The starting design is an 85-residue minibinder that lays its second and third helices against the archaeal 50S ribosomal protein L30.

Target: MIAVILVRGTIGASQKVVDTLGMMRLKRKNVCIVIENTRSNMGMIQKVKDYITWGEVDETTVKSLIEKRSEKNPDNPSRTKPYFRLNAPRKGFGRKGIKVFFNKRGALGYRGEKINDLIMRML

Starting binder: SEEEMRREIERLIEEIRRKLEEIRRKAEGKGEKDRKFYLKFIIFARQYIEDIRRDMRRGNGYQFPLRNARNALALVNFILRLVNQ

Co-folded model of the target and the binder:
């Protein structure tokens, strides 16, 4: 399983990017989804790579997401949402900010298992 | 074809429902904290199914709800492995 988090706003993004994020249910900053690592899902991630961070999520983190975030829908409790609204992360996303890739000490793109630390700081 | 995708989504939803019932039964043998977690997950997964069915009714084809059904089943399989530990 992988987790994907929207880390920056979409002002100035192409319509293709906005549409892809909408299909992923990533319409607000700090929203997280948990999806299977498939070729189709990787294709969508590639299209929006400049706006998201992602990595391999473990069992403990998935349990924490479900326990702490699956009950928070006060505005419309009858609507099903396959996503988790998270807080801004304690200690931030990365030294270089939200417009720089993780491998260059920023927030964006693939971070591997370090996605689990990020999610725990956003709970 | 669209009819093939629709049938596959229904098959996936049925498989999810069977596995949620297995999770429910296995959770009965767990401690109270664990039972509460698995019940919360079952509620979450039922809401996921309703979202998939809602998307099928929108008339925008079946590719989107099919992807979501596959993602839902993958998550259900993940939780089913936890309850079996």
């Amino acid at each position: 399983m992988i987790a994907v988090i929207l880390v920056r706003g979409t002002i100035g993004a192409s319509q293709k990017v906005v549409d892809t994020l909408g299909m992923m249910r990533l319409k607000r900053k700090n929203v997280c989804i948990v999806i299977e690592n498939t070729r189709s899902n990787m294709g969508m991630i590639q299209k929006v790579k400049d706006y998201i961070t992602w990595g391999e999520v473990d069992e403990t983190t998935v349990k924490s997401l479900i326990e702490k975030r699956s009950e928070k829908n006060p505005d419309n409790p009858s609507r099903t949402k396959p996503y988790f609204r998270l807080n801004a992360p304690r200690k931030g996303f990365g030294r270089k900010g939200i417009k720089v890739f993780f491998n260059k000490r920023g927030a964006l793109g693939y971070r591997g298992e370090k996605i689990n630390d990020l999610i725990m700081r956003m709970l | 074809s669209e009819e093939e995708m629709r049938r596959e989504i229904e098959r996936l939803i049925e498989e999810i429902r069977r596995k949620l019932e297995e999770i429910r039964r296995k959770a009965e043998g767990k401690g109270e904290k664990d039972r509460k977690f698995y019940l919360k997950f079952i509620i979450f997964a039922r809401q996921y199914i309703e979202d998939i069915r809602r998307d099928m009714r929108r008339g925008n084809g079946y590719q989107f709800p099919l992807r979501n059904a596959r993602n839902a089943l993958a998550l259900v399989n993940f939780i089913l492995r936890l309850v079996n530990q």

Helix 2 runs from the target's K63, I66 and E67 across its T80–F84 loop to R25. Helix 3 passes the target's M23, N41, M1 and E59. All structures and binding outcomes here come from computation, not measurement. Each candidate edits the template, the best binder so far.

## Candidate 1

What do D51M and F78E do?

Prediction: The modelled interface deteriorates. In helix 2, M51 reaches target P82 but forfeits the salt bridge to target R25. In helix 3, E78 keeps target M1 but loses V62 and E59, whose charge it shares. Either edit could be responsible.

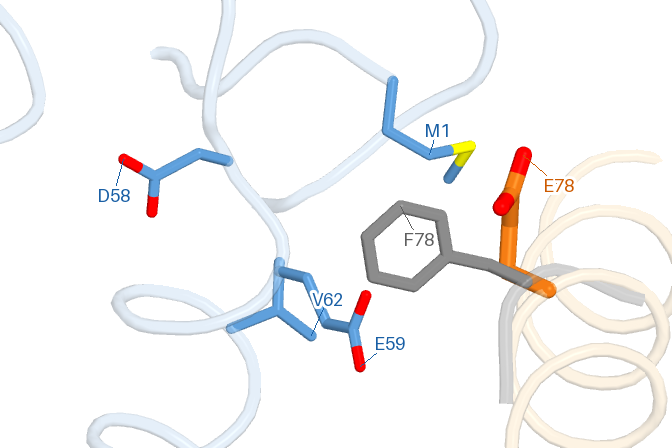
F78E beside target M1, E59 and V62, with the old side chain gray, the new one orange and target residues blue. Dashes in these pictures mark polar contacts in a single prediction; the discussion ignores those that don't recur across predictions.

## Candidate 2

How do L75G and I79L fare in helix 3?

Prediction: Predicted affinity falls sharply, and the binder cannot be reliably placed. L75 rested on target M1, while I79 grazed target V62 and I66. Glycine removes a hydrophobic side chain and may loosen the helix.

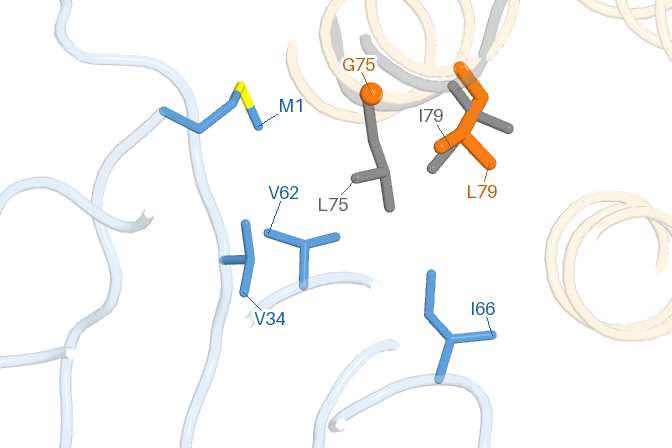
L75G and I79L, overlaid on the earlier pose, near target M1, V62 and I66.

## Candidate 3

What about F64Y with F78P?

Prediction: This pair is expected to hurt badly, leaving the pose uncertain. F64 lay against target M23 and R25, and F78 against target M1, E59 and V62. Proline, a helix breaker, is the likelier cause.

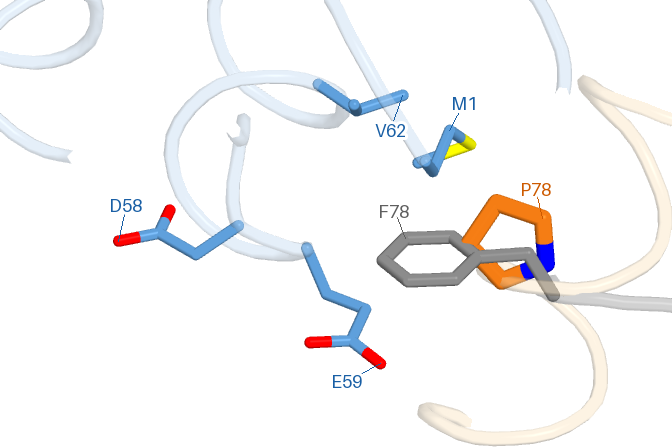
F78P near target M1, E59 and V62.

## Candidate 4

What happens with Q47F and D55W in helix 2?

Prediction: The modelled interface improves, and this becomes the template. F47 gives up a backbone hydrogen bond to target T80 but lies against both T80 and P77. W55 leans on target R25, replacing a salt bridge. Added nonpolar contact may explain the gain.

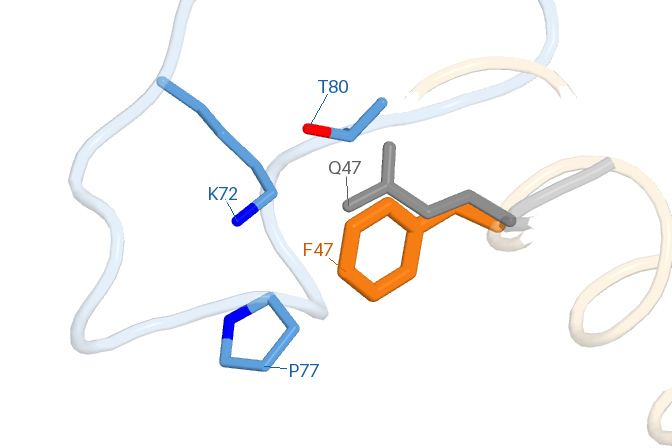
Q47F near target P77 and T80.

## Candidate 5

How does the template take F44H and I79M?

Prediction: It is predicted to bind far worse. F44 touched target P82 and F84, whereas H44 touches S70 and F84. M79 meets target V62 and I66 more fully, but binder D34 loses its salt bridge to target K63. Polar histidine may suit the hydrophobic loop patch poorly.

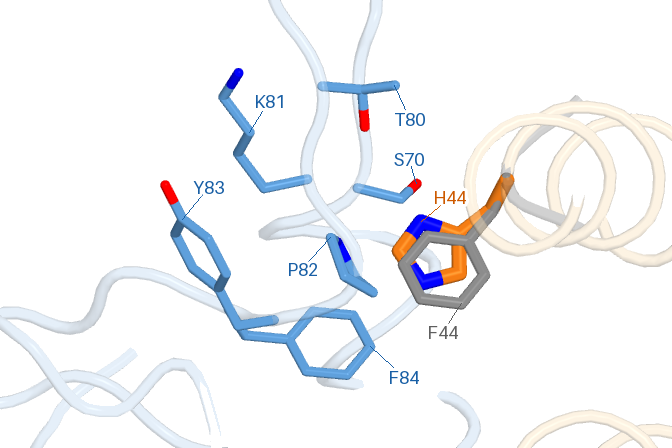
F44H near target S70, P82 and F84.

## Candidate 6

Do F47W and F64Y change the picture?

Prediction: Predicted affinity holds steady, and the template stays. W47 keeps target P77 and swaps T80 for S78. Y64 meets target M23 as phenylalanine did, which supports suspecting proline in candidate 3.

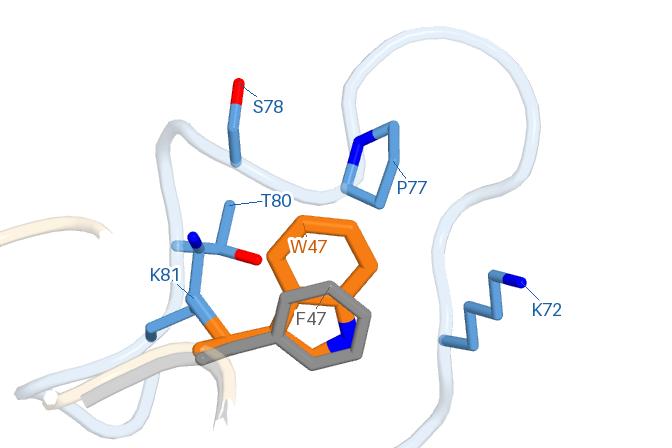
F47W near target P77, S78 and T80.

## Candidate 7

What follows from Y48W and F78Q?

Prediction: The modelled interface deteriorates greatly. W48 still touches target P82, but Q78 retains only target E59, losing M1 and V62. A polar amide may be unwelcome there, though the bulkier tryptophan could also contribute.

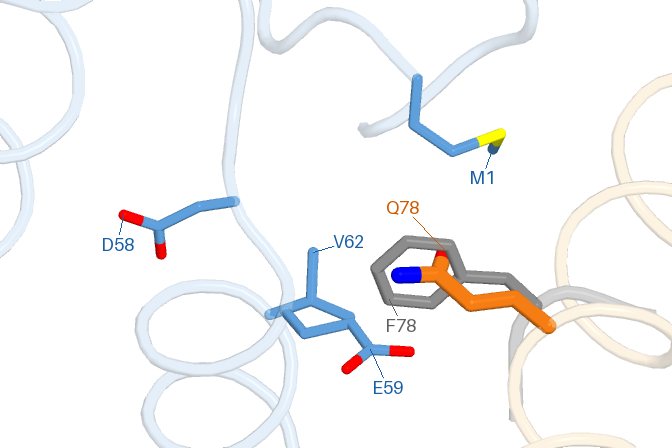
F78Q near target M1, E59 and V62.

## Candidate 8

What if F41V and Y48G shrink two helix 2 residues?

Prediction: The pair is predicted to diminish binding. V41 still reaches target I66, but G48 hardly meets target P82. New contacts along helix 3 apparently cannot make up for the two missing rings.

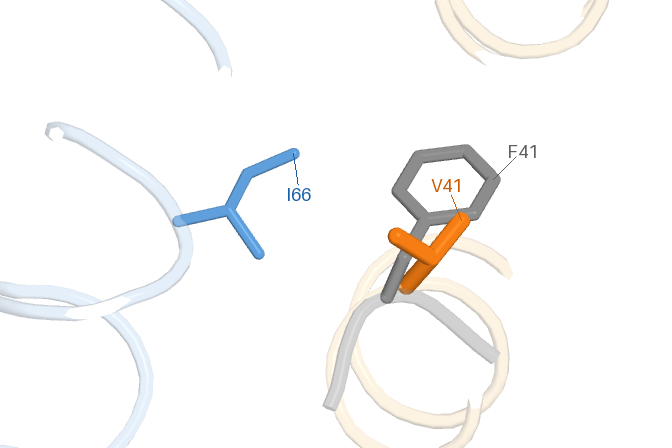
F41V beside target I66.

## Candidate 9

How do the larger side chains of F44W and D51F fare?

Prediction: Predicted affinity falls. W44 keeps target F84 and exchanges P82 for S70 and T80. F51 touches target R25 but cannot form the aspartate's salt bridge, a loss shared with candidate 1. Binder N71 also loses its hydrogen bond to target N41.

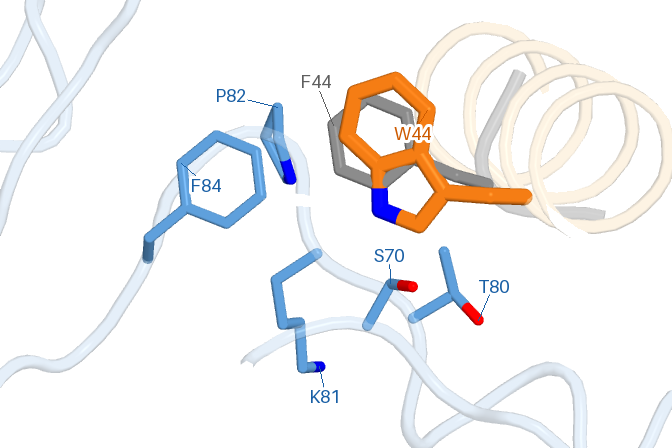
F44W near target S70, T80, P82 and F84.

## Candidate 10

What does F64N do alone?

Prediction: It is predicted to boost binding and joins the template. Asparagine touches target M23 just as the ring did. Elsewhere, binder R54 gains a hydrogen bond to target T80 and escapes the like charge of K81, while binder I79 meets target I66. The benefit may come from this resettling.

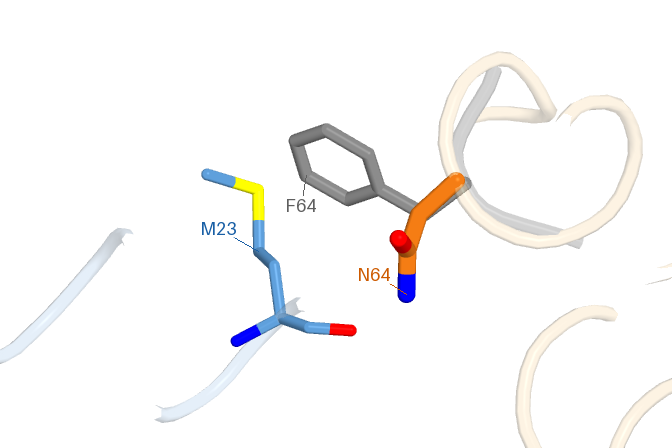
F64N beside target M23.

## Candidate 11

What about two glutamates, F47E and R67E?

Prediction: They are expected to hurt. E47 shifts from target T80 to R79. R67 hydrogen-bonded to the backbone of target M23 and lay against M44, and E67 replaces both contacts with a hydrogen bond to target S40. Glutamate cannot donate to a backbone carbonyl as arginine can.

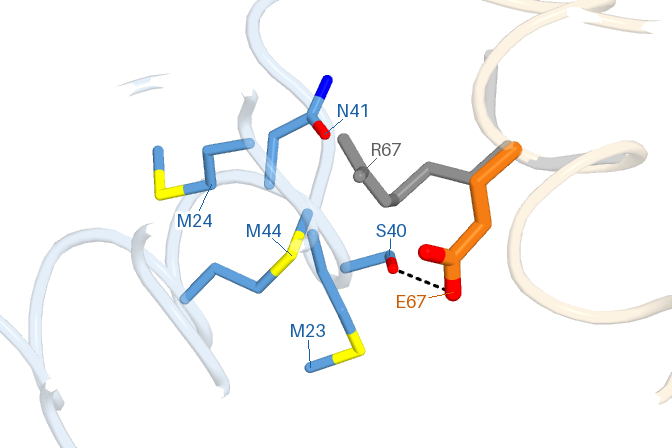
R67E near target M23, S40 and M44.

## Candidate 12

How do F37H and R70Y play out?

Prediction: This candidate is predicted to bind worse. In helix 2, H37 keeps target K63 and I66 but loses E67. R70 only brushed target E36, and Y70 finds no lasting partner. Poorer hydrophobic cover at 37 is one possible cause.

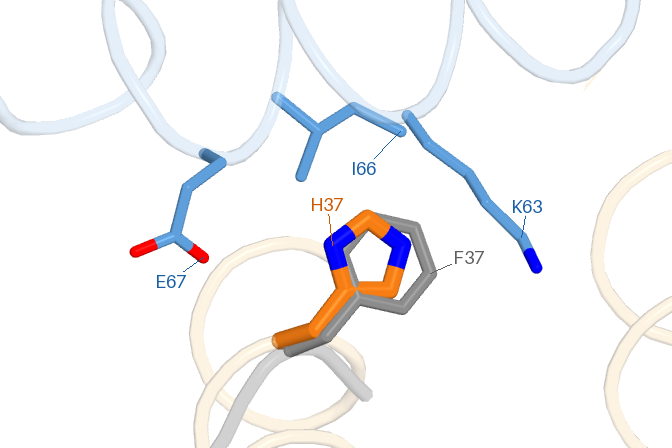
F37H near target K63, I66 and E67.

## Candidate 13

What comes of W55E with F78L?

Prediction: Predicted affinity rises, and both edits enter the template. W55 had come to merely skim target G22 and R25, whereas E55 forms a salt bridge with R25. L78 keeps only target E59, as Q78 did, but remains hydrophobic. The restored charge pair is a plausible cause, though neither edit is tested alone.

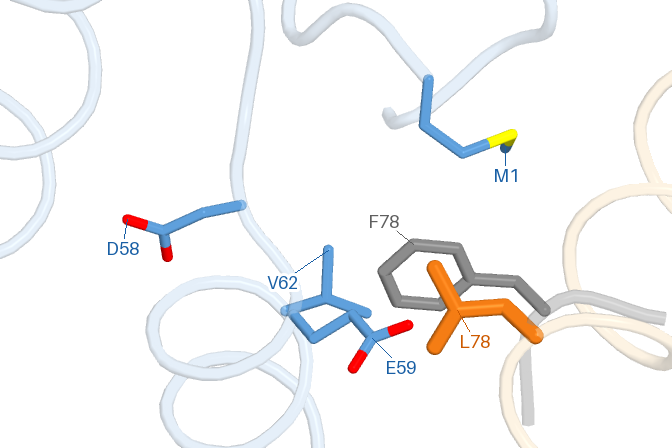
F78L near target M1, E59 and V62.

## Candidate 14

What is the effect of I43A and R67F?

Prediction: Predicted affinity drops steeply. Position 43 makes no stable target contact either way. F67 nestles against target M23, M24 and M44 but loses arginine's hydrogen bonds to target N41 and the M23 backbone. Binder N64 and N71 lose their bonds to those partners too.

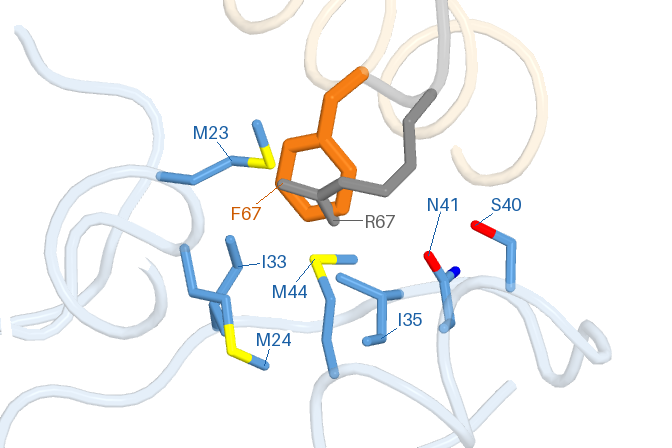
R67F near target M23, M24, N41 and M44.

## Candidate 15

What does F47A do?

Prediction: The modelled interface is essentially unchanged, so F47 stays. Alanine still touches target T80, by now the ring's only partner, suggesting that this template needs little bulk here.

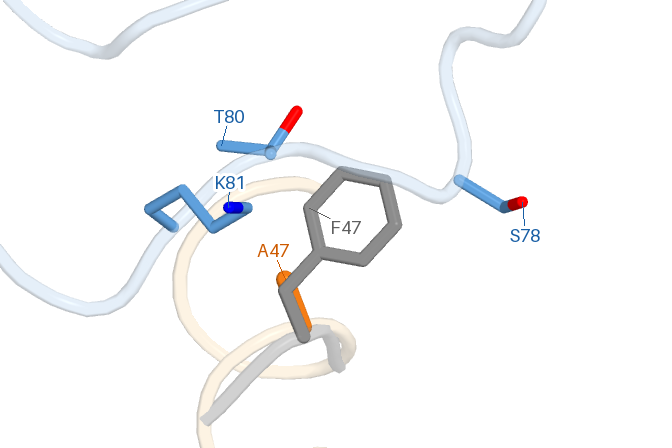
F47A beside target T80.

## Candidate 16

And R67F by itself?

Prediction: It is predicted to diminish binding. The ring again trades arginine's hydrogen bonds for contact with the target's methionines, and binder E55 loses its salt bridge to target R25. Candidate 14 fell further, so I43A probably carried its own cost, perhaps within the binder's fold.

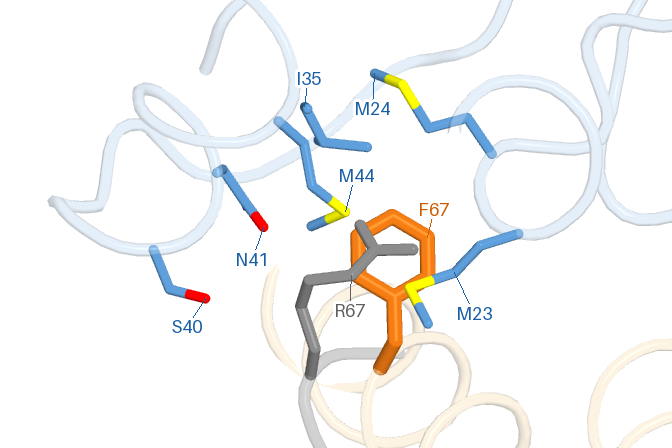
R67F near target M23, M24, N41 and M44.

## Candidate 17

How does N68L fare in helix 3?

Prediction: Predicted binding stays about level, and the template stands. Both side chains only graze target M23 and R25, so leucine seems to have little to bury.

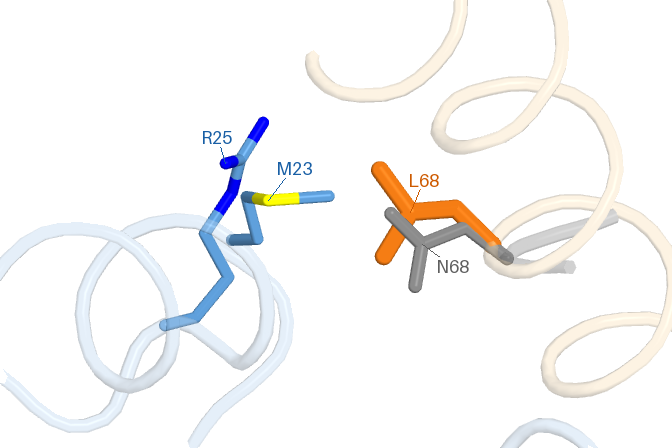
N68L near target M23 and R25.

## Candidate 18

What happens with Y48L and R81V?

Prediction: The modelled interface deteriorates. L48 still meets target P82, with a smaller side chain. Near the end of helix 3, V81 loses arginine's salt bridge to target E59 and gains no partner, which may account for the decline.

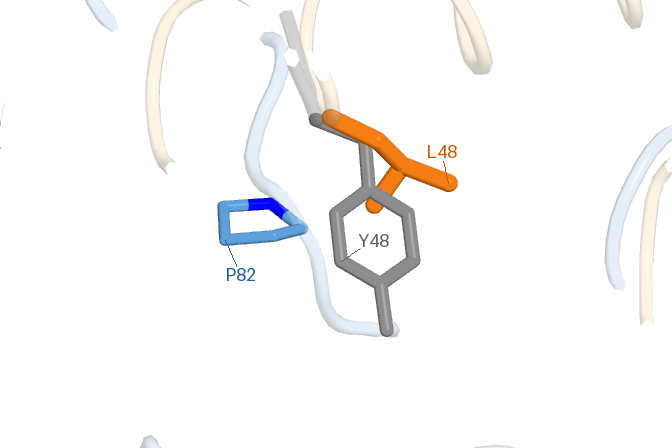
Y48L beside target P82.

## Candidate 19

What does F41N do?

Prediction: It is expected to hurt severely. Binder N41 still touches target I66, but binder I79 no longer does. A polar amide probably makes poor cover for this hydrophobic residue.

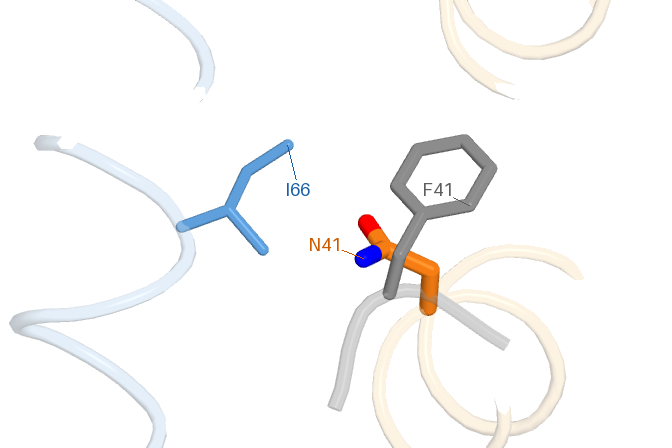
F41N beside target I66.

## The final design

Candidate 13 is the best overall and is predicted to bind far better than the start, with a confidently modelled interface. Its net edits are Q47F, D55E, F64N and F78L.

Final binder: SEEEMRREIERLIEEIRRKLEEIRRKAEGKGEKDRKFYLKFIIFARFYIEDIRREMRRGNGYQNPLRNARNALALVNLILRLVNQ

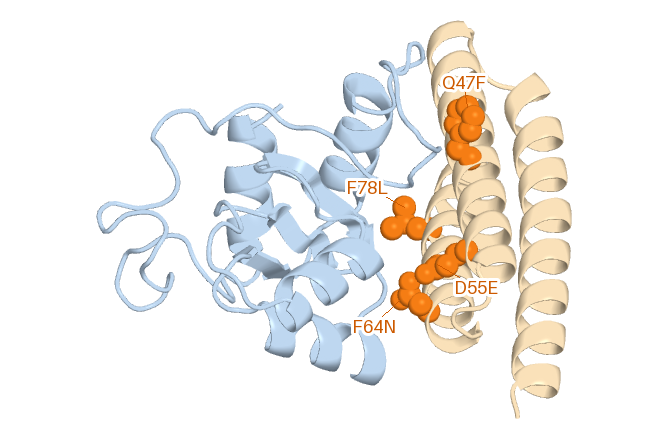
The final complex, with the target pale blue, the binder pale orange and changed side chains as orange spheres.

## What the target wants

The predictions favor hydrophobic cover for target I66 from binder F37, F41 and I79, and for target P82 and F84 from binder F44 and Y48. Of these, only F41 is tested alone. Helix 3 does best with hydrophobic L75 by target M1 and L78 by target E59.

They also favor matched polar partners: acids at binder 51 and 55 for target R25, binder R81 for target E59, and binder N64, R67 and N71 hydrogen-bonding around target N41 and the M23 backbone. Positions 47 and 68 tolerate some change.

The clearest things to avoid are a polar amide at 41 and a ring in place of R67. Paired edits also argue against glycine or proline within these helices, polar residues at 37, 44 or 78, and losing the charge at 51 or 81.